Researcher: The target is a right-handed beta helix domain-containing protein from Erysipelotrichales, possibly just one domain of it: MRVIKNQTFDEERALYGSNQVEIVGCQFDGDADGESACKECSNLIVNDCYFNLRYPFWHNHTLSIKESTLTENCRAALWYSSDITIDNTSMLGIKALRECHHVKINDCTIQSPEFGWSVDDIEMN

The starting design is a 64-residue minibinder: GRMRMFKLTDEEQLVVNISDQGIAVLQVERKKGEGYVPAGQPLIIPAAEADAAIKRFREEAARQ

In silico complex, binder last:
Amino acid sequence: MRVIKNQTFDEERALYGSNQVEIVGCQFDGDADGESACKECSNLIVNDCYFNLRYPFWHNHTLSIKESTLTENCRAALWYSSDITIDNTSMLGIKALRECHHVKINDCTIQSPEFGWSVDDIEMN
Amino acid sequence: GRMRMFKLTDEEQLVVNISDQGIAVLQVERKKGEGYVPAGQPLIIPAAEADAAIKRFREEAARQ
């Protein structure tokens, strides 16, 4: 598994289409205001990362997010994604989940207006 | 407590809330505007019966 540590990304689709990648201590923020940073990823592990840009995880398959922050600017974060686990993470962007399947959310702070829409098999603890 | 949700159809979802007291409350909800509202009366059963009930709701929805 490739590991990316302590990088800052602000370009559109910065890590698009990554497979079997772990990102640690990364920040998605900056003047380029790029969307969809981790779109179309599979087997992605996100640990201690900061997401201040929109639509980062559209079309993800097998995604683990832990110890991370998705700010109010990280709207529509997880559309069209499946096999998602989110632990000890702040999710403040609106419309976080649409058309998702098999989602487990544990020990998260969620302040996401319209949090879920057409989501099948989600468990929240 | 624990919450689970299942898509039943394009218009309806099943929300399941399981208390620490061993009670499960199953509520069908229907899309309205940009959110969901309750549709019909909730089913209140022992938590141990929740998986079987969820299966029945999903099977019934798939037949429609």

Where do they meet?

Modeller: At the target's strand from Asp121 to Asn125 and the loop before it, including Glu114, Trp117, Ser118 and Asp120. The binder's first strand runs alongside, pairing backbone to backbone, while its Lys31 and Tyr36 meet the loop and its Arg58 reaches over from a helix. All the structures and effects here come from prediction, with no binding measured.

Researcher: Gln13, on the binder's second strand, has no steady target contact. What happens to predicted binding with Gln13 to Arg?

Modeller: It probably deteriorates sharply, and the complex has no reliable placement. There is no lost contact to explain that. The starting design remains the parent, the best so far, on which the next substitution is made.

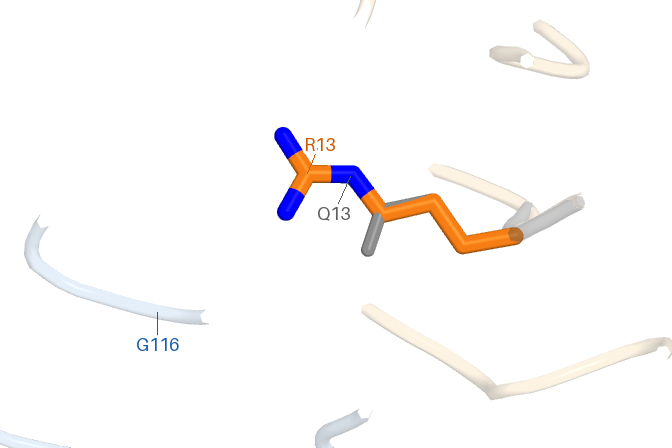
Gln13 to Arg overlaid on the parent's pose near target Gly116, with the old side chain gray, the new one orange and the target blue. These views use one predicted model apiece and draw its polar contacts as dashes; the text goes by what most predictions agree on, which may be fewer bonds.

Researcher: The binder's Arg2 lies against target Glu123 and Asn125, forming a salt bridge with the former. Is binding diminished in the Arg2 to Ile variant?

Modeller: No, it is predicted to be about the same, and the parent stays. Ile2 still touches Glu123, but the salt bridge and the Asn125 contact go, as does the bridge from binder Arg4 to target Asp121. Those charge pairs seem dispensable here.

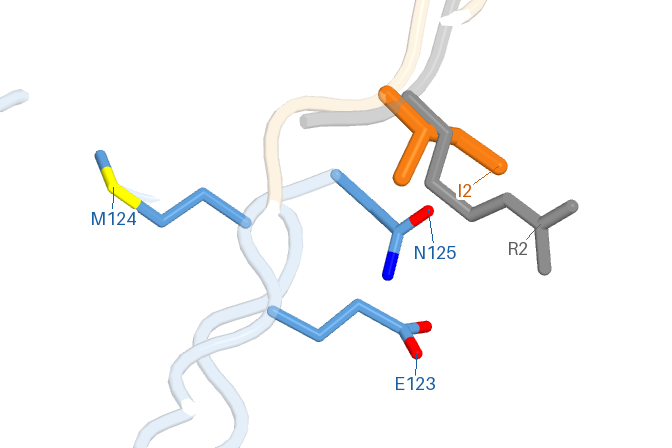
Arg2 to Ile beside target Glu123, Met124 and Asn125.

Researcher: The binder's Arg58 forms a salt bridge with target Asp120. What does Arg58 to Leu do to affinity?

Modeller: It lowers predicted affinity greatly, leaving no dependable pose. Leucine is shorter and uncharged, so it presumably leaves that carboxylate without its partner.

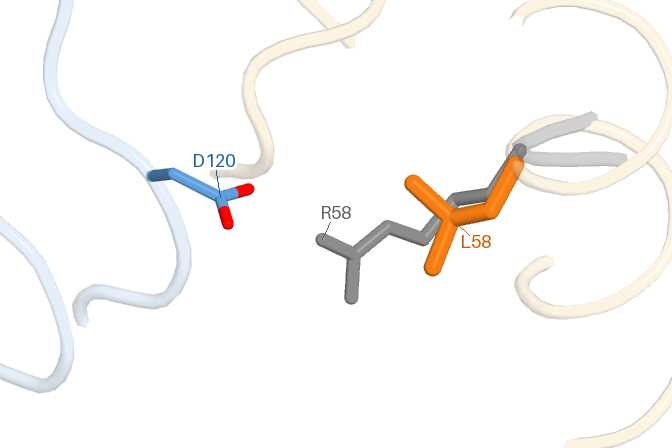
Arg58 to Leu superimposed on the parent's pose, with target Asp120.

Researcher: The binder's Met3 has a backbone hydrogen bond with target Met124. What happens with Met3 to Arg?

Modeller: Binding probably becomes much weaker, and the docking is uncertain. Arginine can make the same backbone bond, so I suspect the side chain: a charge may sit poorly beside a greasy methionine.

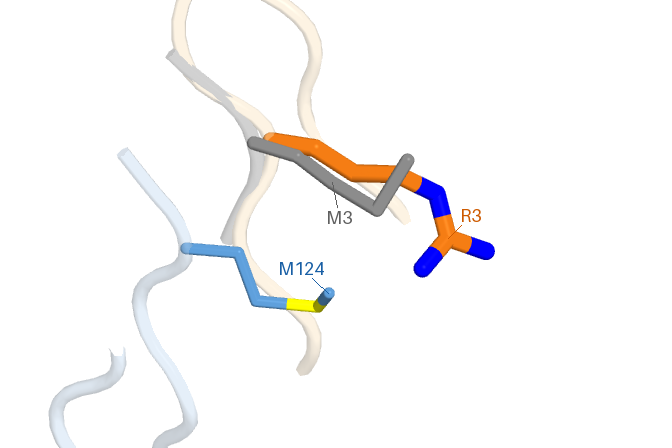
Met3 to Arg overlaid on the parent's pose beside target Met124.

Researcher: Ile44, on the binder's fifth strand, makes no regular target contact. Is binding diminished by Ile44 to Val?

Modeller: No, it is predicted to be enhanced, and this design becomes the parent. Val44 also stays clear of the target. Removing one carbon might adjust the binder's own packing, but the contacts don't settle the cause.

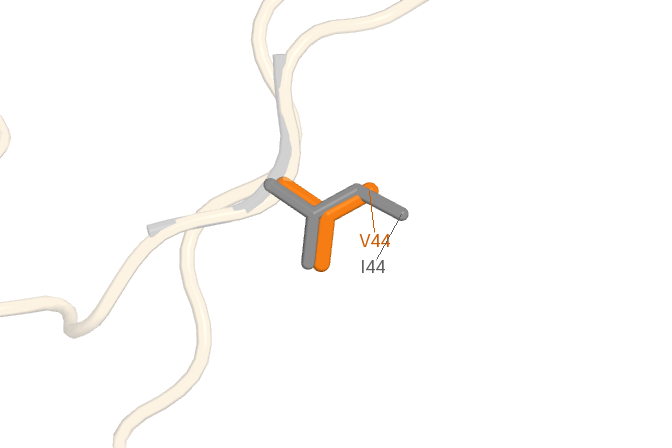
Ile44 to Val, with no target residue near enough to show.

Researcher: In this parent, Arg2 still pairs with target Glu123. Binder Lys7 hydrogen-bonds through its backbone to target Val119 and Asp120, and Lys31 rests on target Trp117 and hydrogen-bonds to Ser118. What do Arg2 to Lys, Lys7 to Tyr and Lys31 to Gln together do to affinity?

Modeller: They lower it substantially in the prediction. Tyr7 preserves the backbone bonds, and the packing persists at all three positions, but Lys2 lacks the salt bridge and Gln31 the Ser118 bond. Since Ile2 tolerated losing that bridge, the other changes may matter more, though none is isolated.

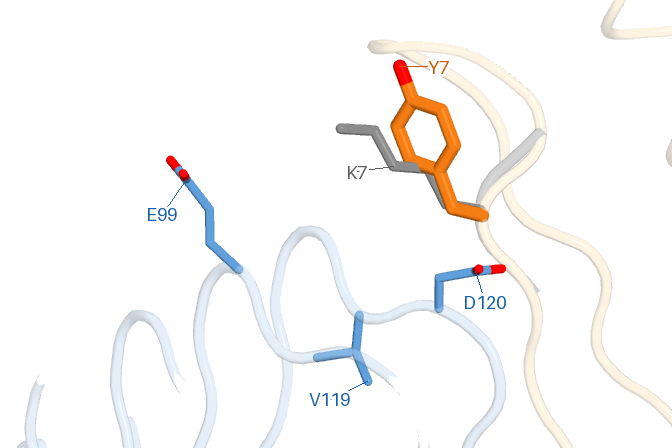
Lys7 to Tyr with target Glu99, Val119 and Asp120.

Researcher: Binder Glu34 now forms a salt bridge with target Arg98 but lies near the like-charged Glu114. Binder Tyr36 leans on Trp117 and hydrogen-bonds to the Ser118 backbone. What happens with Glu34 to Asp and Tyr36 to Val, plus Arg2 to Glu opposite Glu123?

Modeller: Binding probably falls steeply, with no trustworthy pose. Glu2 would face another acid, and valine has neither tyrosine's ring nor its hydroxyl. Either could contribute, as could Asp34.

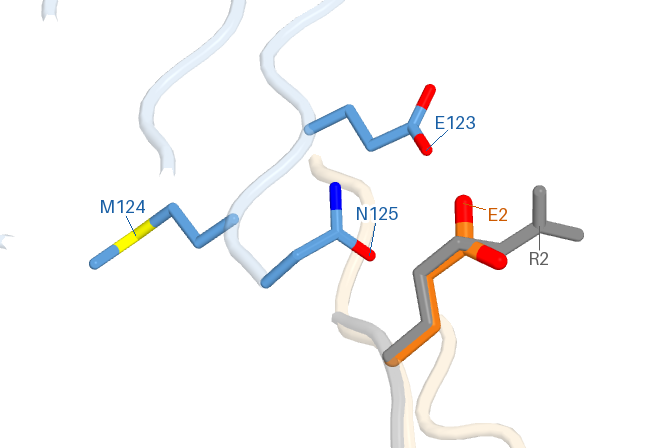
Arg2 to Glu laid over the parent's pose, with target Glu123, Met124 and Asn125.

Researcher: The binder's Phe6 sits against target Asp121. Is binding diminished by Phe6 to Leu, along with Arg2 to Tyr by Glu123 and Glu34 to Asp by Arg98?

Modeller: Yes, heavily in the prediction, which cannot place the binder with confidence. Leucine offers less flat surface and aspartate less reach, but the three effects cannot be separated.

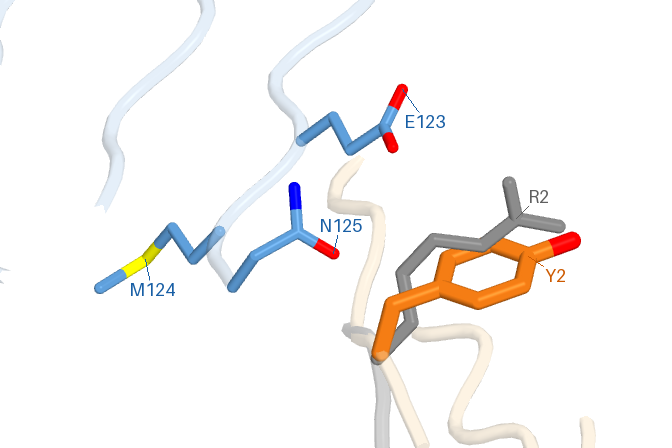
Arg2 to Tyr overlaid on the parent's pose near target Glu123, Met124 and Asn125.

Researcher: Binder Met3 pairs with target Met124, while Lys31 and Tyr36 both meet Trp117 and Ser118. What do Met3 to Leu, Lys31 to Ile and Tyr36 to Trp do to affinity?

Modeller: Predicted affinity drops a long way, and no clear pose emerges. Isoleucine cannot replace lysine's hydrogen bond, and tryptophan may crowd the loop. Leu3 cannot be judged separately.

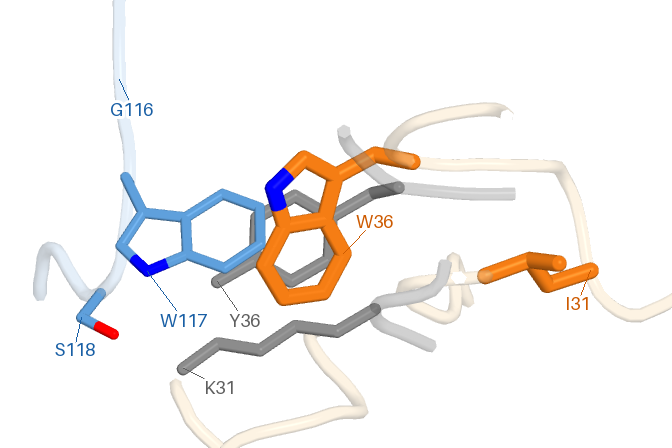
Tyr36 to Trp and Lys31 to Ile on the parent's pose, with target Gly116, Trp117 and Ser118.

Researcher: The binder's Arg4 forms a salt bridge with target Asp121 and touches Glu123. What happens with Arg4 to His?

Modeller: Binding probably deteriorates badly, with the placement unresolved. Histidine is shorter and mostly neutral, so it may suit the space between two acids poorly. The Ile2 design lost the Asp121 bridge without apparent cost, so that bond alone is an incomplete explanation.

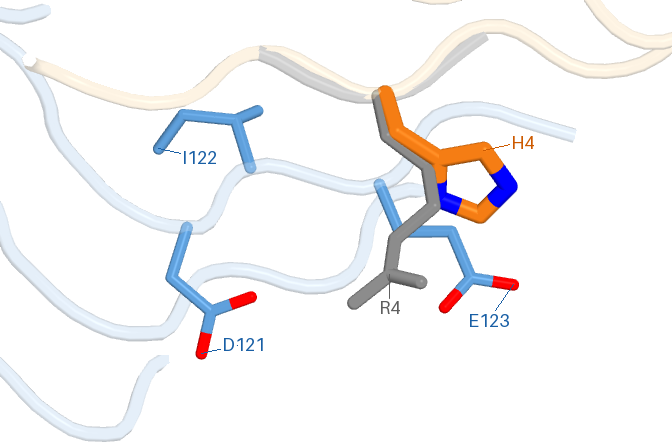
Arg4 to His superimposed on the parent's pose, with target Asp121, Ile122 and Glu123.

Researcher: Is binding diminished by Arg4 to Ala, Lys7 to Arg and Glu34 to Gln? The old residues meet target Asp121, Asp120 and Arg98, respectively.

Modeller: Yes, it is expected to be far weaker, again without a reliable pose. Removing Arg4's long, charged side chain is a plausible cause, given the histidine result, but the other substitutions may share the blame.

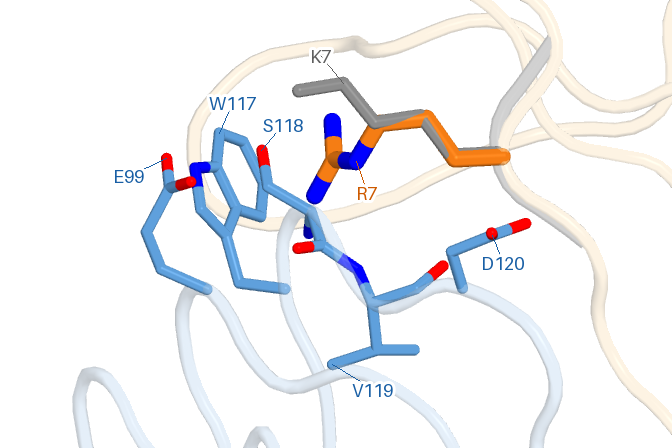
Lys7 to Arg overlaid on the parent's pose, with target Glu99 and Trp117 through Asp120.

Researcher: Back at the binder's salt bridge to target Asp120, what does Arg58 to Tyr do to affinity?

Modeller: It lowers predicted affinity markedly, and the docking becomes uncertain. Tyrosine offers bulk and a hydrogen-bond donor but, like leucine, no charge. Together they suggest that Asp120 needs a positive partner here.

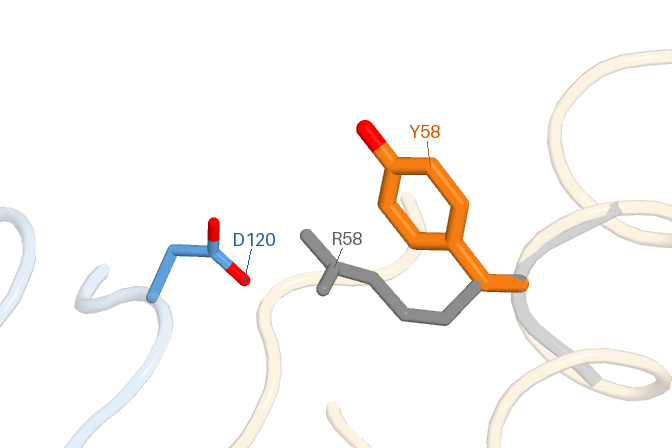
Arg58 to Tyr laid over the parent's pose beside target Asp120.

Researcher: The binder's Met5 makes backbone hydrogen bonds with target Asp121 and Ile122, and nestles against Ile122. What happens with Met5 to Asn?

Modeller: Binding probably weakens greatly, with no convincing pose. Asparagine is short, polar and less suited to strands, so it may undermine both the hydrophobic contact and the backbone pairing.

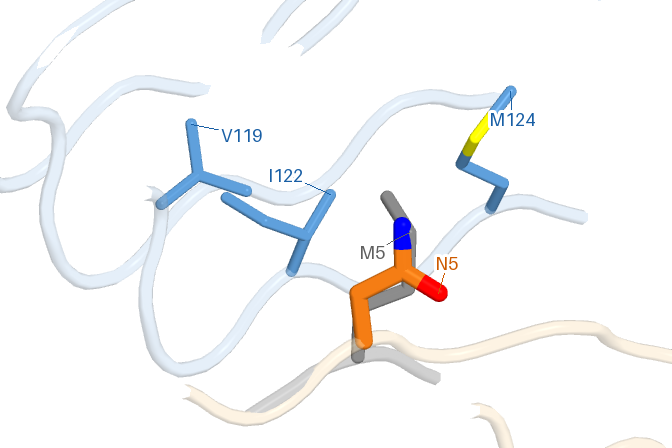
Met5 to Asn on the parent's pose, with target Val119, Ile122 and Met124.

Researcher: Binder Arg2 meets target Glu123, Met3 meets Met124, and Val44 has no steady target contact. Is binding diminished by Arg2 to Ile, Met3 to Arg and Val44 to Ile?

Modeller: Yes, severely in the prediction, and the pose is undetermined. This reverses the gain at position 44, giving the starting design with Ile2 and Arg3. There, Ile2 alone was neutral and Arg3 alone was damaging, so Arg3 is the likeliest cause.

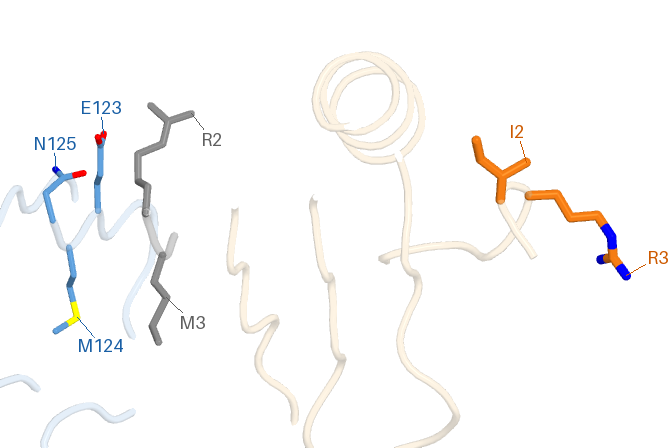
Arg2 to Ile and Met3 to Arg overlaid on the parent's pose, with target Glu123, Met124 and Asn125.

Researcher: The binder's loop residue Glu34 lies between an attractive target Arg98 and a repulsive Glu114. What does Glu34 to Arg do to affinity?

Modeller: It raises predicted affinity, and this design becomes the parent. Arg34 gives up the Arg98 bridge, but lies against Glu114 and forms a salt bridge there. Turning repulsion into attraction at this acidic site probably outweighs the loss. Asp34 and Gln34 offered no positive charge, though both appeared only in combinations.

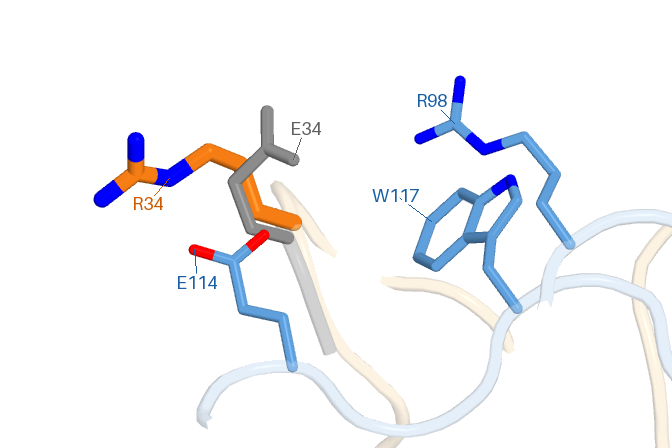
Glu34 to Arg with target Arg98, Glu114 and Trp117.

Researcher: The binder's Gln13 now just grazes target Val119. What happens with Gln13 to Arg in this parent?

Modeller: Binding probably stays about level, so the parent is unchanged. Arg13 hydrogen-bonds to the backbone of target Gly116, for no clear gain. The same substitution was very damaging in the starting design; perhaps Val44 and Arg34 make the interface more tolerant.

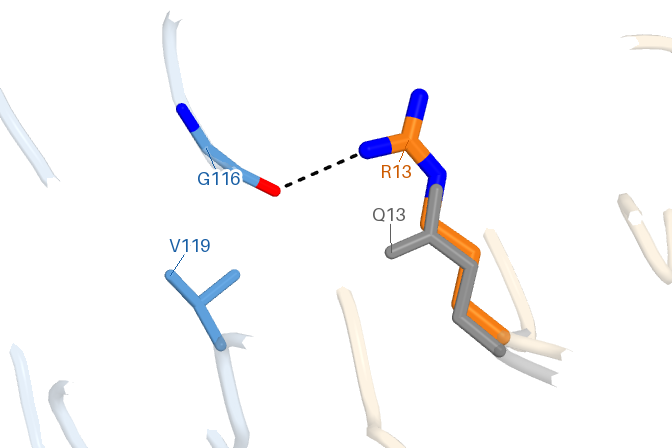
Gln13 to Arg near target Gly116 and Val119.

Researcher: Asp10, in a binder loop, has no lasting target contact. Is binding diminished in the Asp10 to His variant?

Modeller: Yes, predicted binding is much poorer, with no dependable placement. The contacts don't explain it. Aspartate often stabilizes turns, so it might support the loop following the first strand.

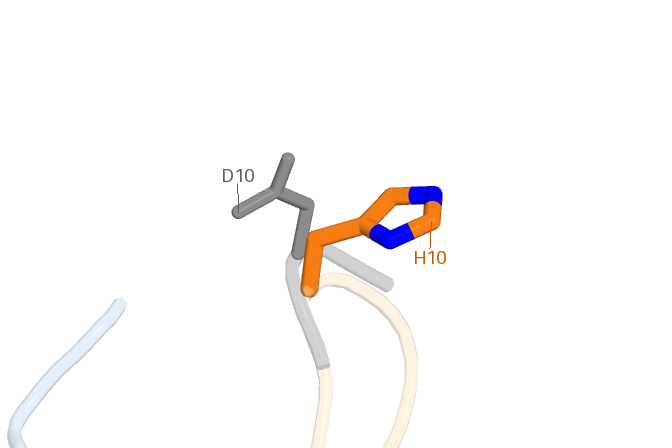
Asp10 to His, with no target residue within drawing distance.

Researcher: Glu12 and Ile18 on the binder's second strand, and Val25 on its third, have no steady target contacts. What do Glu12 to Gln, Ile18 to Thr and Val25 to Glu do to affinity?

Modeller: They raise predicted affinity, and all three are kept. None gains a steady contact, so the effect may come through the binder's own fold, and no single substitution can be credited.

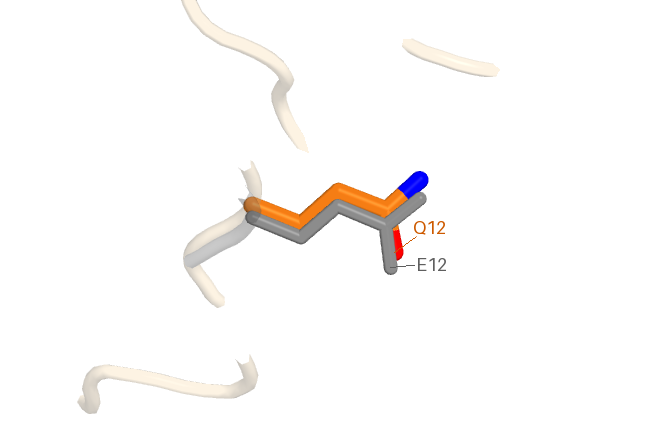
Glu12 to Gln, with no target residue close enough to appear.

Researcher: Which design is best overall?

Modeller: That one, carrying Gln12, Thr18, Glu25, Arg34 and Val44. It has a confidently modelled interface and is predicted to bind far better than the start. Its sequence is: GRMRMFKLTDEQQLVVNTSDQGIAELQVERKKGRGYVPAGQPLVIPAAEADAAIKRFREEAARQ

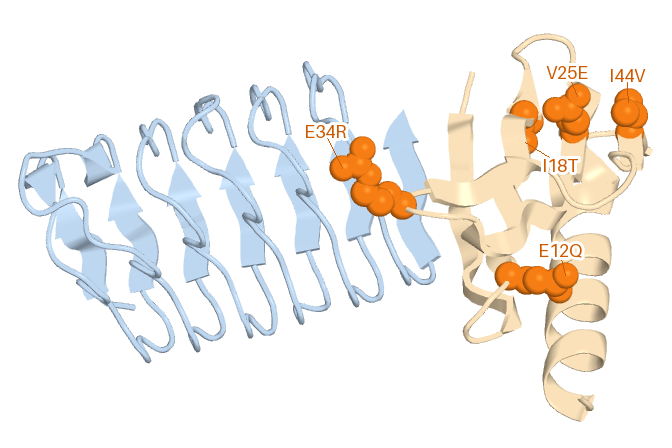
The final complex, with the target pale blue, the binder pale orange and side chains that differ from the start as orange spheres.

Researcher: What does this target want from a binder?

Modeller: The predictions favor a strand that pairs with the target's backbone between Val119 and Met124. Its side chains at binder positions 3 and 5 appear to need hydrophobic character: in the final design, Met3 touches target Met124, and Met5 touches Val119 and Ile122.

Around that strand, they favor long, positive side chains facing the target's acids: Arg58 at Asp120, Arg34 at Glu114 and Arg4 beside Glu123. Arg2 seems less essential, since isoleucine was tolerated. Lys31 and Tyr36 both hold the Trp117 and Ser118 loop, while Phe6 and Lys7 cover Asp121 and Asp120. Keeping those four is prudent, although they were changed only in combinations.

The predictions argue against arginine at position 3, asparagine at 5, histidine at 4 or 10, uncharged replacements at 58, and an acid facing Glu114. Positions away from the target also deserve attention, since substitutions there moved predicted binding in both directions.